Reshaping a minibinder for a TonB C-terminal domain

The starting design is an 80-residue helical minibinder set against a TonB C-terminal domain-containing protein from Betaproteobacteria.

Target: MGSPGGSVITESSASGETVDGLRGYRLAIATQARRFKRYPAQAMASGWAGSAEIRIEIDSEGRPRATTVARSSGHESLDRAALTMIEAGALRARLPESLRGKAFAVVLPVVFNLDDE

Starting design: QKISKKNLSQLISVIFINLIEQYGFSVEELLRMEEENADEIASIFIKNGVYTLKDLRKLSNSDLVKLIKQVAELIKKHRQ

The predicted pose of the binder on its target:
Amino acid sequence: MGSPGGSVITESSASGETVDGLRGYRLAIATQARRFKRYPAQAMASGWAGSAEIRIEIDSEGRPRATTVARSSGHESLDRAALTMIEAGALRARLPESLRGKAFAVVLPVVFNLDDE
Amino acid sequence: QKISKKNLSQLISVIFINLIEQYGFSVEELLRMEEENADEIASIFIKNGVYTLKDLRKLSNSDLVKLIKQVAELIKKHRQ
Repeated sequence: MGSPGGSVITESSASGETVDGLRGYRLAIATQARRFKRYPAQAMASGWAGSAEIRIEIDSEGRPRATTVARSSGHESLDRAALTMIEAGALRARLPESLRGKAFAVVLPVVFNLDDE
Repeated sequence: QKISKKNLSQLISVIFINLIEQYGFSVEELLRMEEENADEIASIFIKNGVYTLKDLRKLSNSDLVKLIKQVAELIKKHRQ
């Protein structure tokens, strides 16, 4: 029936301290997520690379509600790896005070590349 | 040619996520780089033909990785 009780806050719709909180939260997620990044073995063997954008929604009680692929890397296995790492990072990232009690969403890029050494 | 302050802030916000995720830079180091060296970061975006988020999303994966590496090397250079 109806929408959620209020709009989900995004970086484009936020202002002031909430914008700073969303930015900081994305950086905190990235920091936590890094250690959960796994290049799928078949994707690596097949030479698949690409970038995904992962959207994660946090409800007003601080709980992850949805983790979805906002933009595919072009390879389902890379997209699933990105979803897994961002979800793991989000469960461990500290929620900024400015976001407490708010429903919001953030989008994070994840890049898979075979040439880094 | 220049990148607007709004567009530069948006581009930096995205690229910093890539830098943490791929290179493990700390948030503090990145925020200091932004505060002290925004013009040099902007020059890298311009050199790669990127003025907006739309431009960034149009890059091939290899061109994006190259841009990220260029910013990473700039940050490492400033560690001295």

Binder helix 1 lies across a helix and a strand of the target, with I17 against target R26, L108 and P109, and I20 against target L27, A30 and T31. Binder E34 and R57 form salt bridges with target R23 and E53, while N61, on helix 4, hydrogen-bonds to target S51 and the F112 backbone. All structures and binding outcomes here are computed predictions, not measurements. Each step changes the running best binder.

Problem 1. Is N18Q/L53I bad news for predicted binding?

Solution. No, it is good news. On helix 1, N18 only grazes target P109 and V111; the longer Q18 rests on both and hydrogen-bonds to the P109 backbone, although binder Q22 loses its contacts. Position 53, on helix 3, has no steady target contact either way. Glutamine's reach is the likelier explanation, but the changes are not tested separately. Both are carried forward.

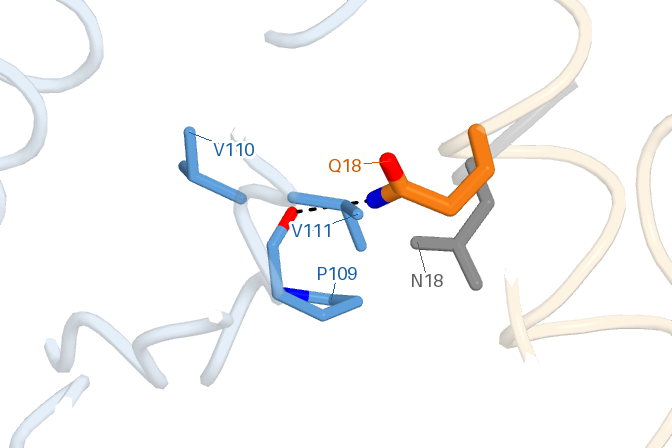
N18Q beside target P109, V110 and V111, with the old side chain gray, the new one orange and target residues blue. The close-ups each come from a single predicted structure, whose polar contacts are dashed; some don't hold up in repeat predictions, and the text doesn't count them.

Problem 2. Should F16V/N61Y be considered a predicted gain in binding?

Solution. No, it is a large loss, with no reliable pose. Binder F16 only brushes target R23 and L27, but may support the binder's fold. Binder N61 sits against target G50 and bonds to the F112 backbone, where a tyrosine ring may fit poorly. Either change could be responsible.

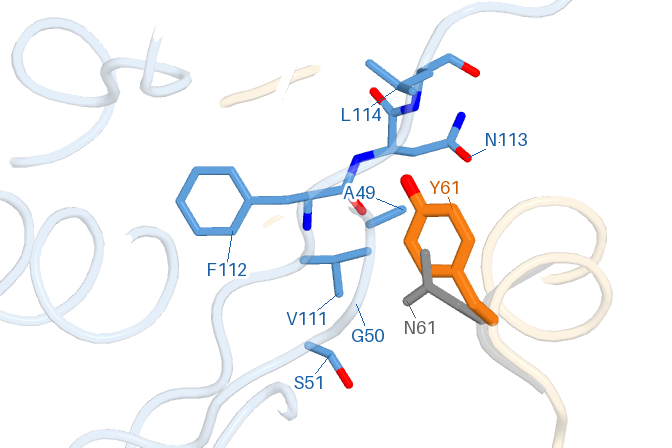
N61Y laid onto the earlier pose, near target G50, S51 and F112.

Problem 3. True or false: relative to the running best, A38S is predicted to favor binding.

Solution. False; it is about the same. Neither alanine nor serine at this helix 2 position keeps contact with the target, so the added hydroxyl has no partner there. A38 stays.

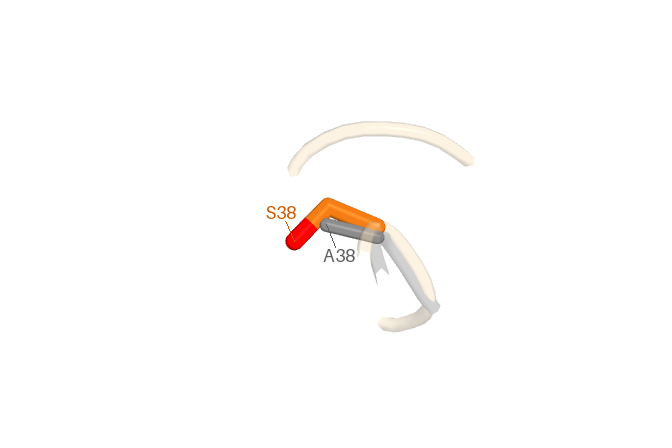
A38S, with no target residue close enough to draw.

Problem 4. For predicted binding, is E21Y/L31A an upgrade or a downgrade?

Solution. Neither; it is a sideways move. On helix 1, E21 leans on target M85. Y21 adds target A30 and V110, a backbone hydrogen bond with R34 and a bond to the P109 backbone. Meanwhile, A31 on helix 2 gives up leucine's faint contact with target R23 and L27, and binder Q18 stops packing on target P109. Gains and losses may cancel, and neither change is kept.

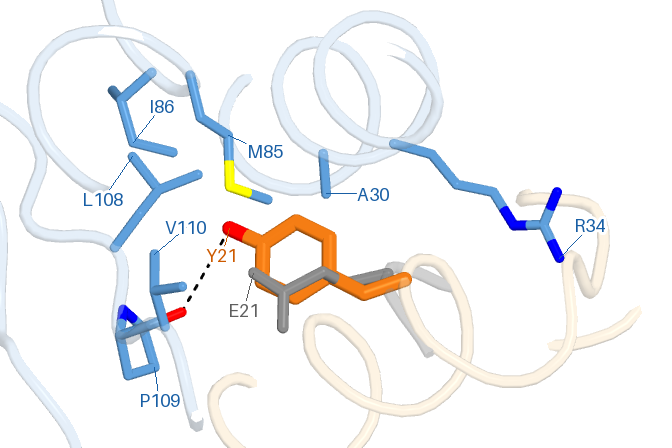
E21Y among target A30, R34, M85, P109 and V110.

Problem 5. Does I17F/E35K spell trouble for predicted binding?

Solution. Yes, it is far worse. Binder F17 keeps isoleucine's contacts with target L108 and P109, but trades R26 for I29, A30 and I86. Position 35, on helix 2, has no steady target contact with either charge. The ring may be too bulky, or the charge reversal may unsettle the binder; the contacts alone do not explain the drop.

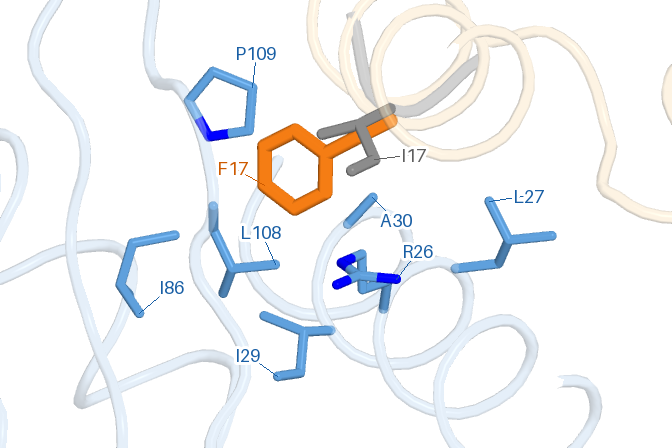
I17F among target R26, I29, A30, I86, L108 and P109.

Problem 6. Does I17L/N61H count as a predicted gain in binding?

Solution. No, it loses heavily. Binder L17 keeps isoleucine's partners and adds target L27. Binder H61 keeps target G50 and the F112 backbone bond, adding A49 and a hydrogen bond to N113. These richer contacts do not account for the loss, and neither change can be singled out here.

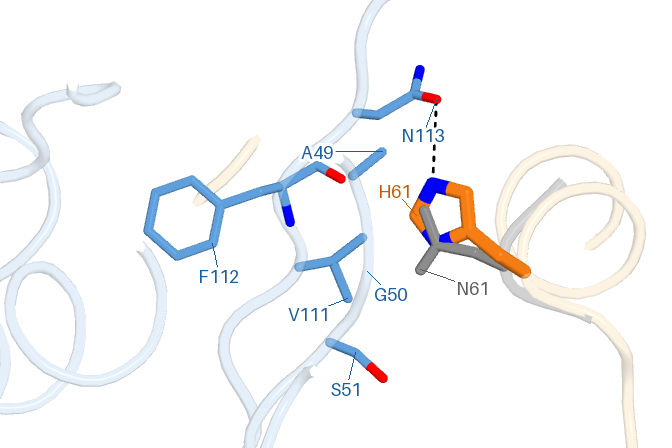
N61H beside target A49, G50, F112 and N113.

Problem 7. True or false: I17E would favor modelled binding.

Solution. False; it strongly disfavors it, and no trustworthy pose emerges. Binder I17 lies against target R26, L108 and P109. Despite the nearby arginine, glutamate probably pays too much to bury its charge on this largely nonpolar patch.

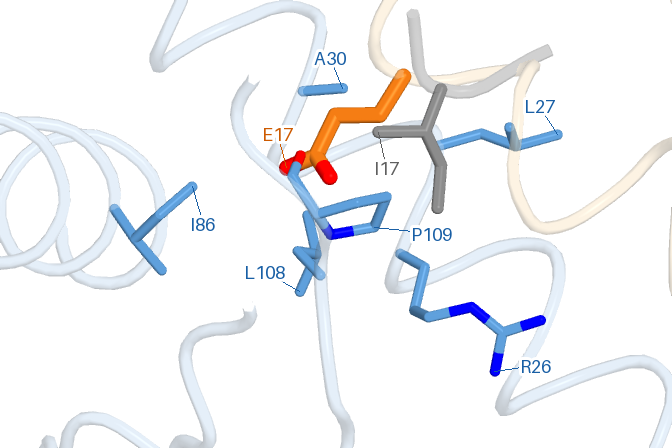
I17E laid onto the earlier pose, near target R26, L108 and P109.

Problem 8. Is E36I an upgrade or a downgrade in computed binding?

Solution. A large downgrade, with no dependable placement on the target. Binder E36, on helix 2, has no steady target contact, so the interface offers no explanation. Replacing a charged, helix-friendly residue with a branched, greasy one may disturb the binder itself.

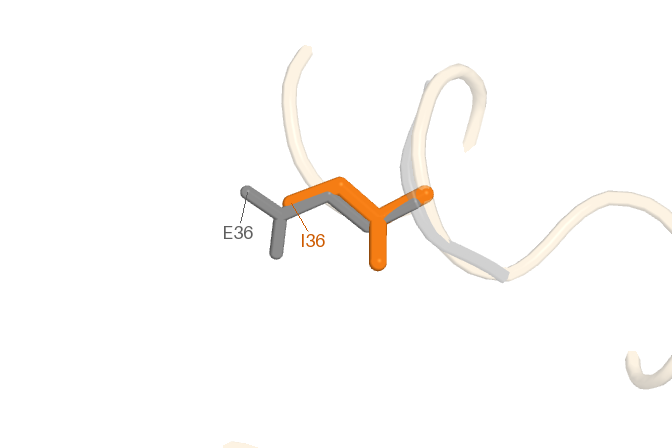
E36I laid onto the earlier pose, with no target residue close enough to draw.

Problem 9. Is L64I bad news for predicted binding?

Solution. No, neither good nor bad. On helix 4, leucine and isoleucine both just skim target S51 and V111, so moving the branch seems to matter little. L64 stays.

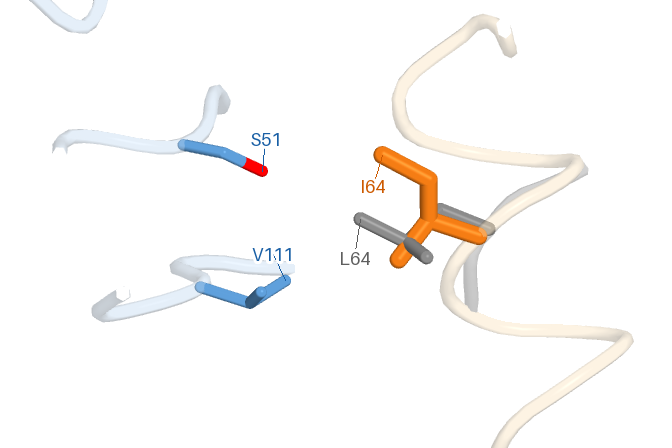
L64I near target S51 and V111.

Problem 10. Should K6Y/E21F be considered a predicted gain in binding?

Solution. Yes, it gains. Where binder E21 rests on target M85 alone, F21 covers A30, R34, M85 and V110 and makes a backbone hydrogen bond with R34. Binder V14 and I17 pick up target P109 and A30 respectively, while Q18 stops packing on P109. Position 6, early in helix 1, has no steady target contact before or after. A ring filling this mostly nonpolar site is a plausible cause, though it is not isolated, and tyrosine brought no net gain in step 4. Both changes are carried forward.

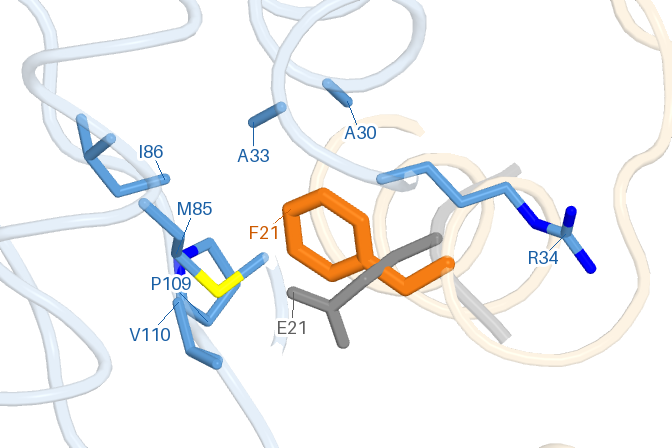
E21F among target A30, R34, M85 and V110.

Problem 11. True or false: F16P is expected to favor binding.

Solution. False; it is far worse and yields no credible pose. Binder F16 makes only glancing contact with target L27, but it sits within helix 1. Proline lacks the backbone NH a helix needs and probably distorts this main binding element. Since the valine variant also fared badly, losing the ring may matter too.

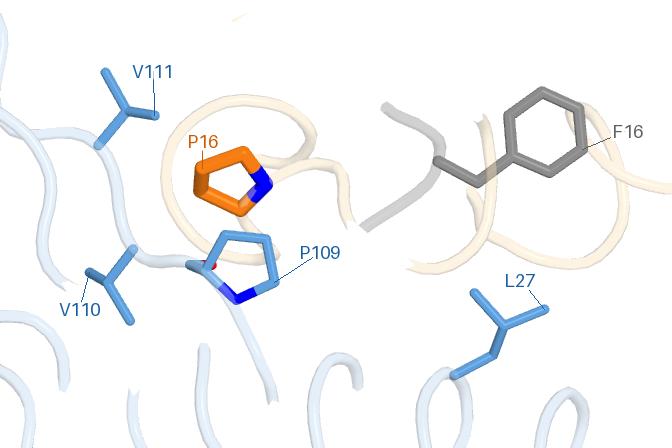
F16P laid onto the earlier pose, near target L27 and P109.

Problem 12. For predicted binding, is S13T an upgrade or a downgrade?

Solution. An upgrade. On helix 1, S13 hydrogen-bonds to target R23. T13 keeps that bond and also nestles against target R23 and R26, probably because its extra methyl group suits the arginines' hydrocarbon stems. Binder K69 also gains a salt bridge with target D116. The change is carried forward.

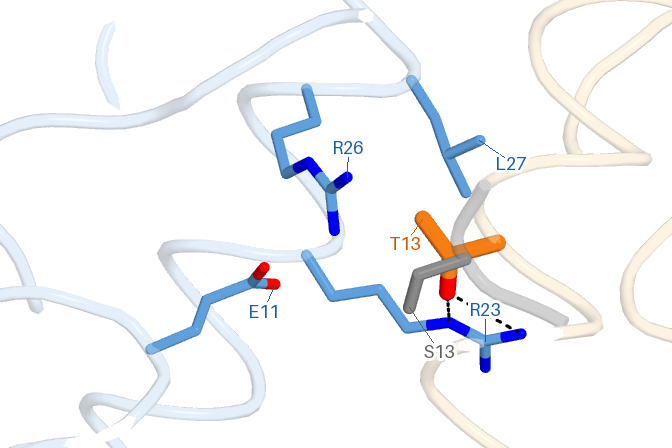
S13T beside target R23 and R26.

Problem 13. Is I20E/K69L bad news for modelled binding?

Solution. Yes, very bad news; no reliable pose remains. Binder I20 covers target L27, A30 and T31, a patch ill suited to a charge, and leucine at 69 cannot keep the salt bridge with target D116. Earlier designs manage without that bridge, so I20E is the stronger suspect, though it is not tested alone.

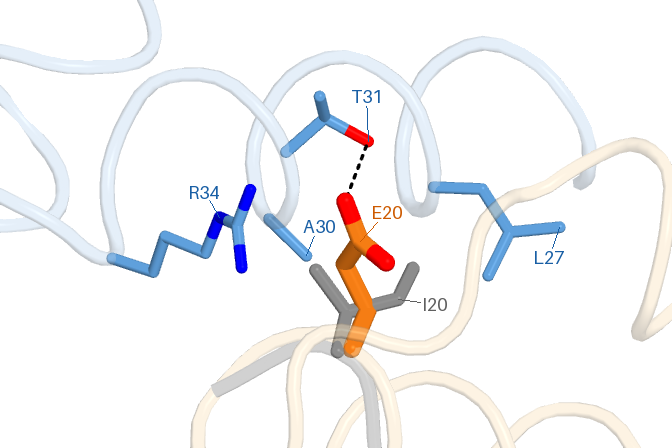
I20E near target L27, A30, T31 and R34.

Problem 14. Does I17L/F21Y gain predicted binding?

Solution. No, it is neutral. Binder L17 trades target A30 and P109 for L27. Binder Y21 loses target R34 but gains I86 and a hydrogen bond to the P109 backbone, an apparently even exchange overall. Leucine's acceptance here hints that N61H drove the loss in step 6, although the surrounding sequence differs. Neither change is kept.

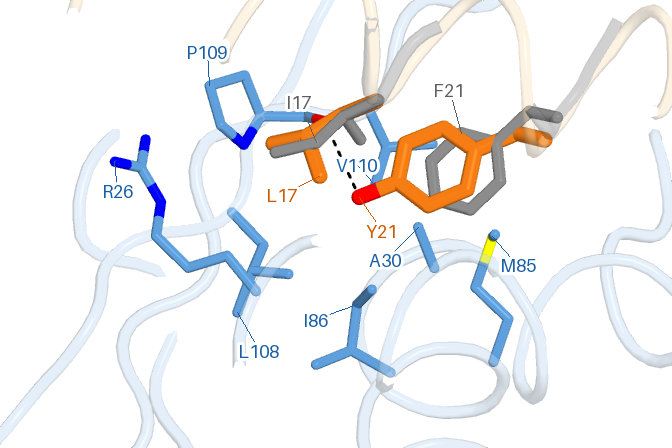
I17L/F21Y among target R26, A30, M85, I86 and P109.

Problem 15. True or false: relative to the running best, Q18R/Y23Q would favor predicted binding.

Solution. False; it disfavors it sharply. Binder Q18 hydrogen-bonds to the backbone of target P109 and V111, whereas R18 only lies against V111. On helix 1, Q23 loses tyrosine's light touch on target R34. Binder T13, F21 and K69 also lose contacts. Arginine may fit the strand poorly, but the loss of Y23 could matter as much.

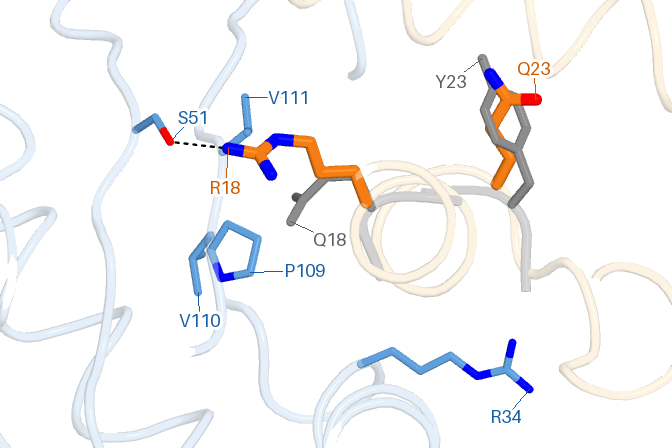
Q18R/Y23Q near target R34, P109 and V111.

Problem 16. Is Q18L/N61M an upgrade or a downgrade in predicted binding?

Solution. Neither; it is another sideways move. Binder L18 rests on target P109 and V111, and M61 on target G50 and V111, but both give up their hydrogen bonds to the target backbone. Binder I20 and K69 lose contacts too. Nonpolar packing may compensate, which suggests that lost hydrogen bonds alone do not explain step 15. Neither change is kept.

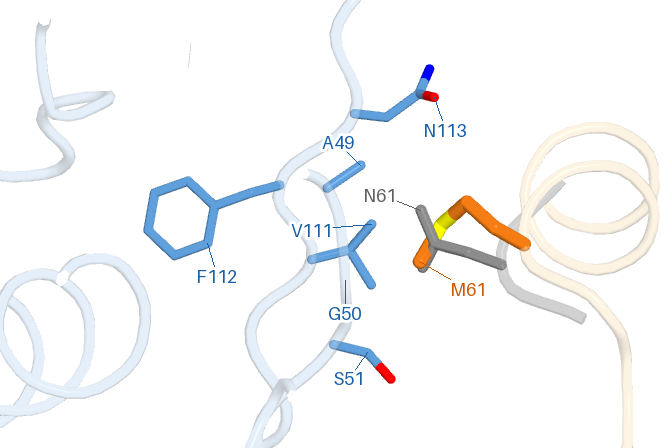
N61M beside target G50, V111 and F112.

The overall best is the design from step 12, carrying K6Y/S13T/N18Q/E21F/L53I. Its predicted binding is far better than the starting design's, and its interface is modelled with confidence.

Final design: QKISKYNLSQLITVIFIQLIFQYGFSVEELLRMEEENADEIASIFIKNGVYTIKDLRKLSNSDLVKLIKQVAELIKKHRQ

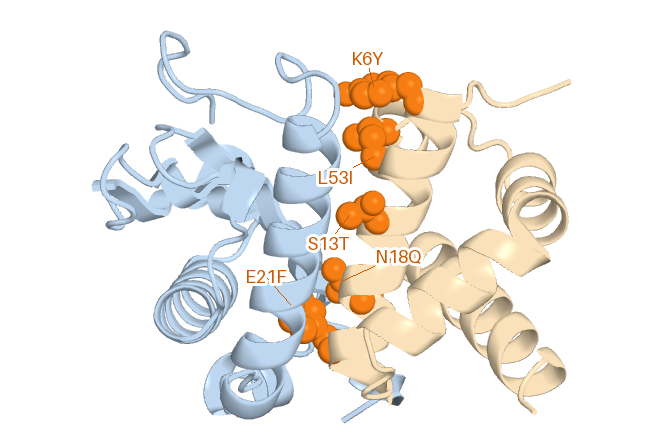
The whole final complex, with the target pale blue, the binder pale orange and side chains that differ from the start as orange spheres.

The predictions favor an intact binder helix 1 with a nonpolar center: I17 against target R26, A30, L108 and P109, I20 against target L27, A30 and T31, and F21 against target A30, R34, M85 and V110. Leucine at 17 with tyrosine at 21 does about as well. Nearby, they favor threonine at 13, offering target R23 and R26 both a hydroxyl and a methyl. Binder Q18 and N61 supply amides to the target's strand backbone, though leucine and methionine together can stand in. At the rim, binder E34, R57 and K69 pair with target R23, E53 and D116.

The clearest changes to avoid are glutamate at binder position 17, proline at 16 and isoleucine at 36. Seen only in paired changes, glutamate at 20, arginine at 18 and rings at 17 or 61 also call for caution. More contacts do not guarantee better predicted binding, and residues away from the interface can still matter.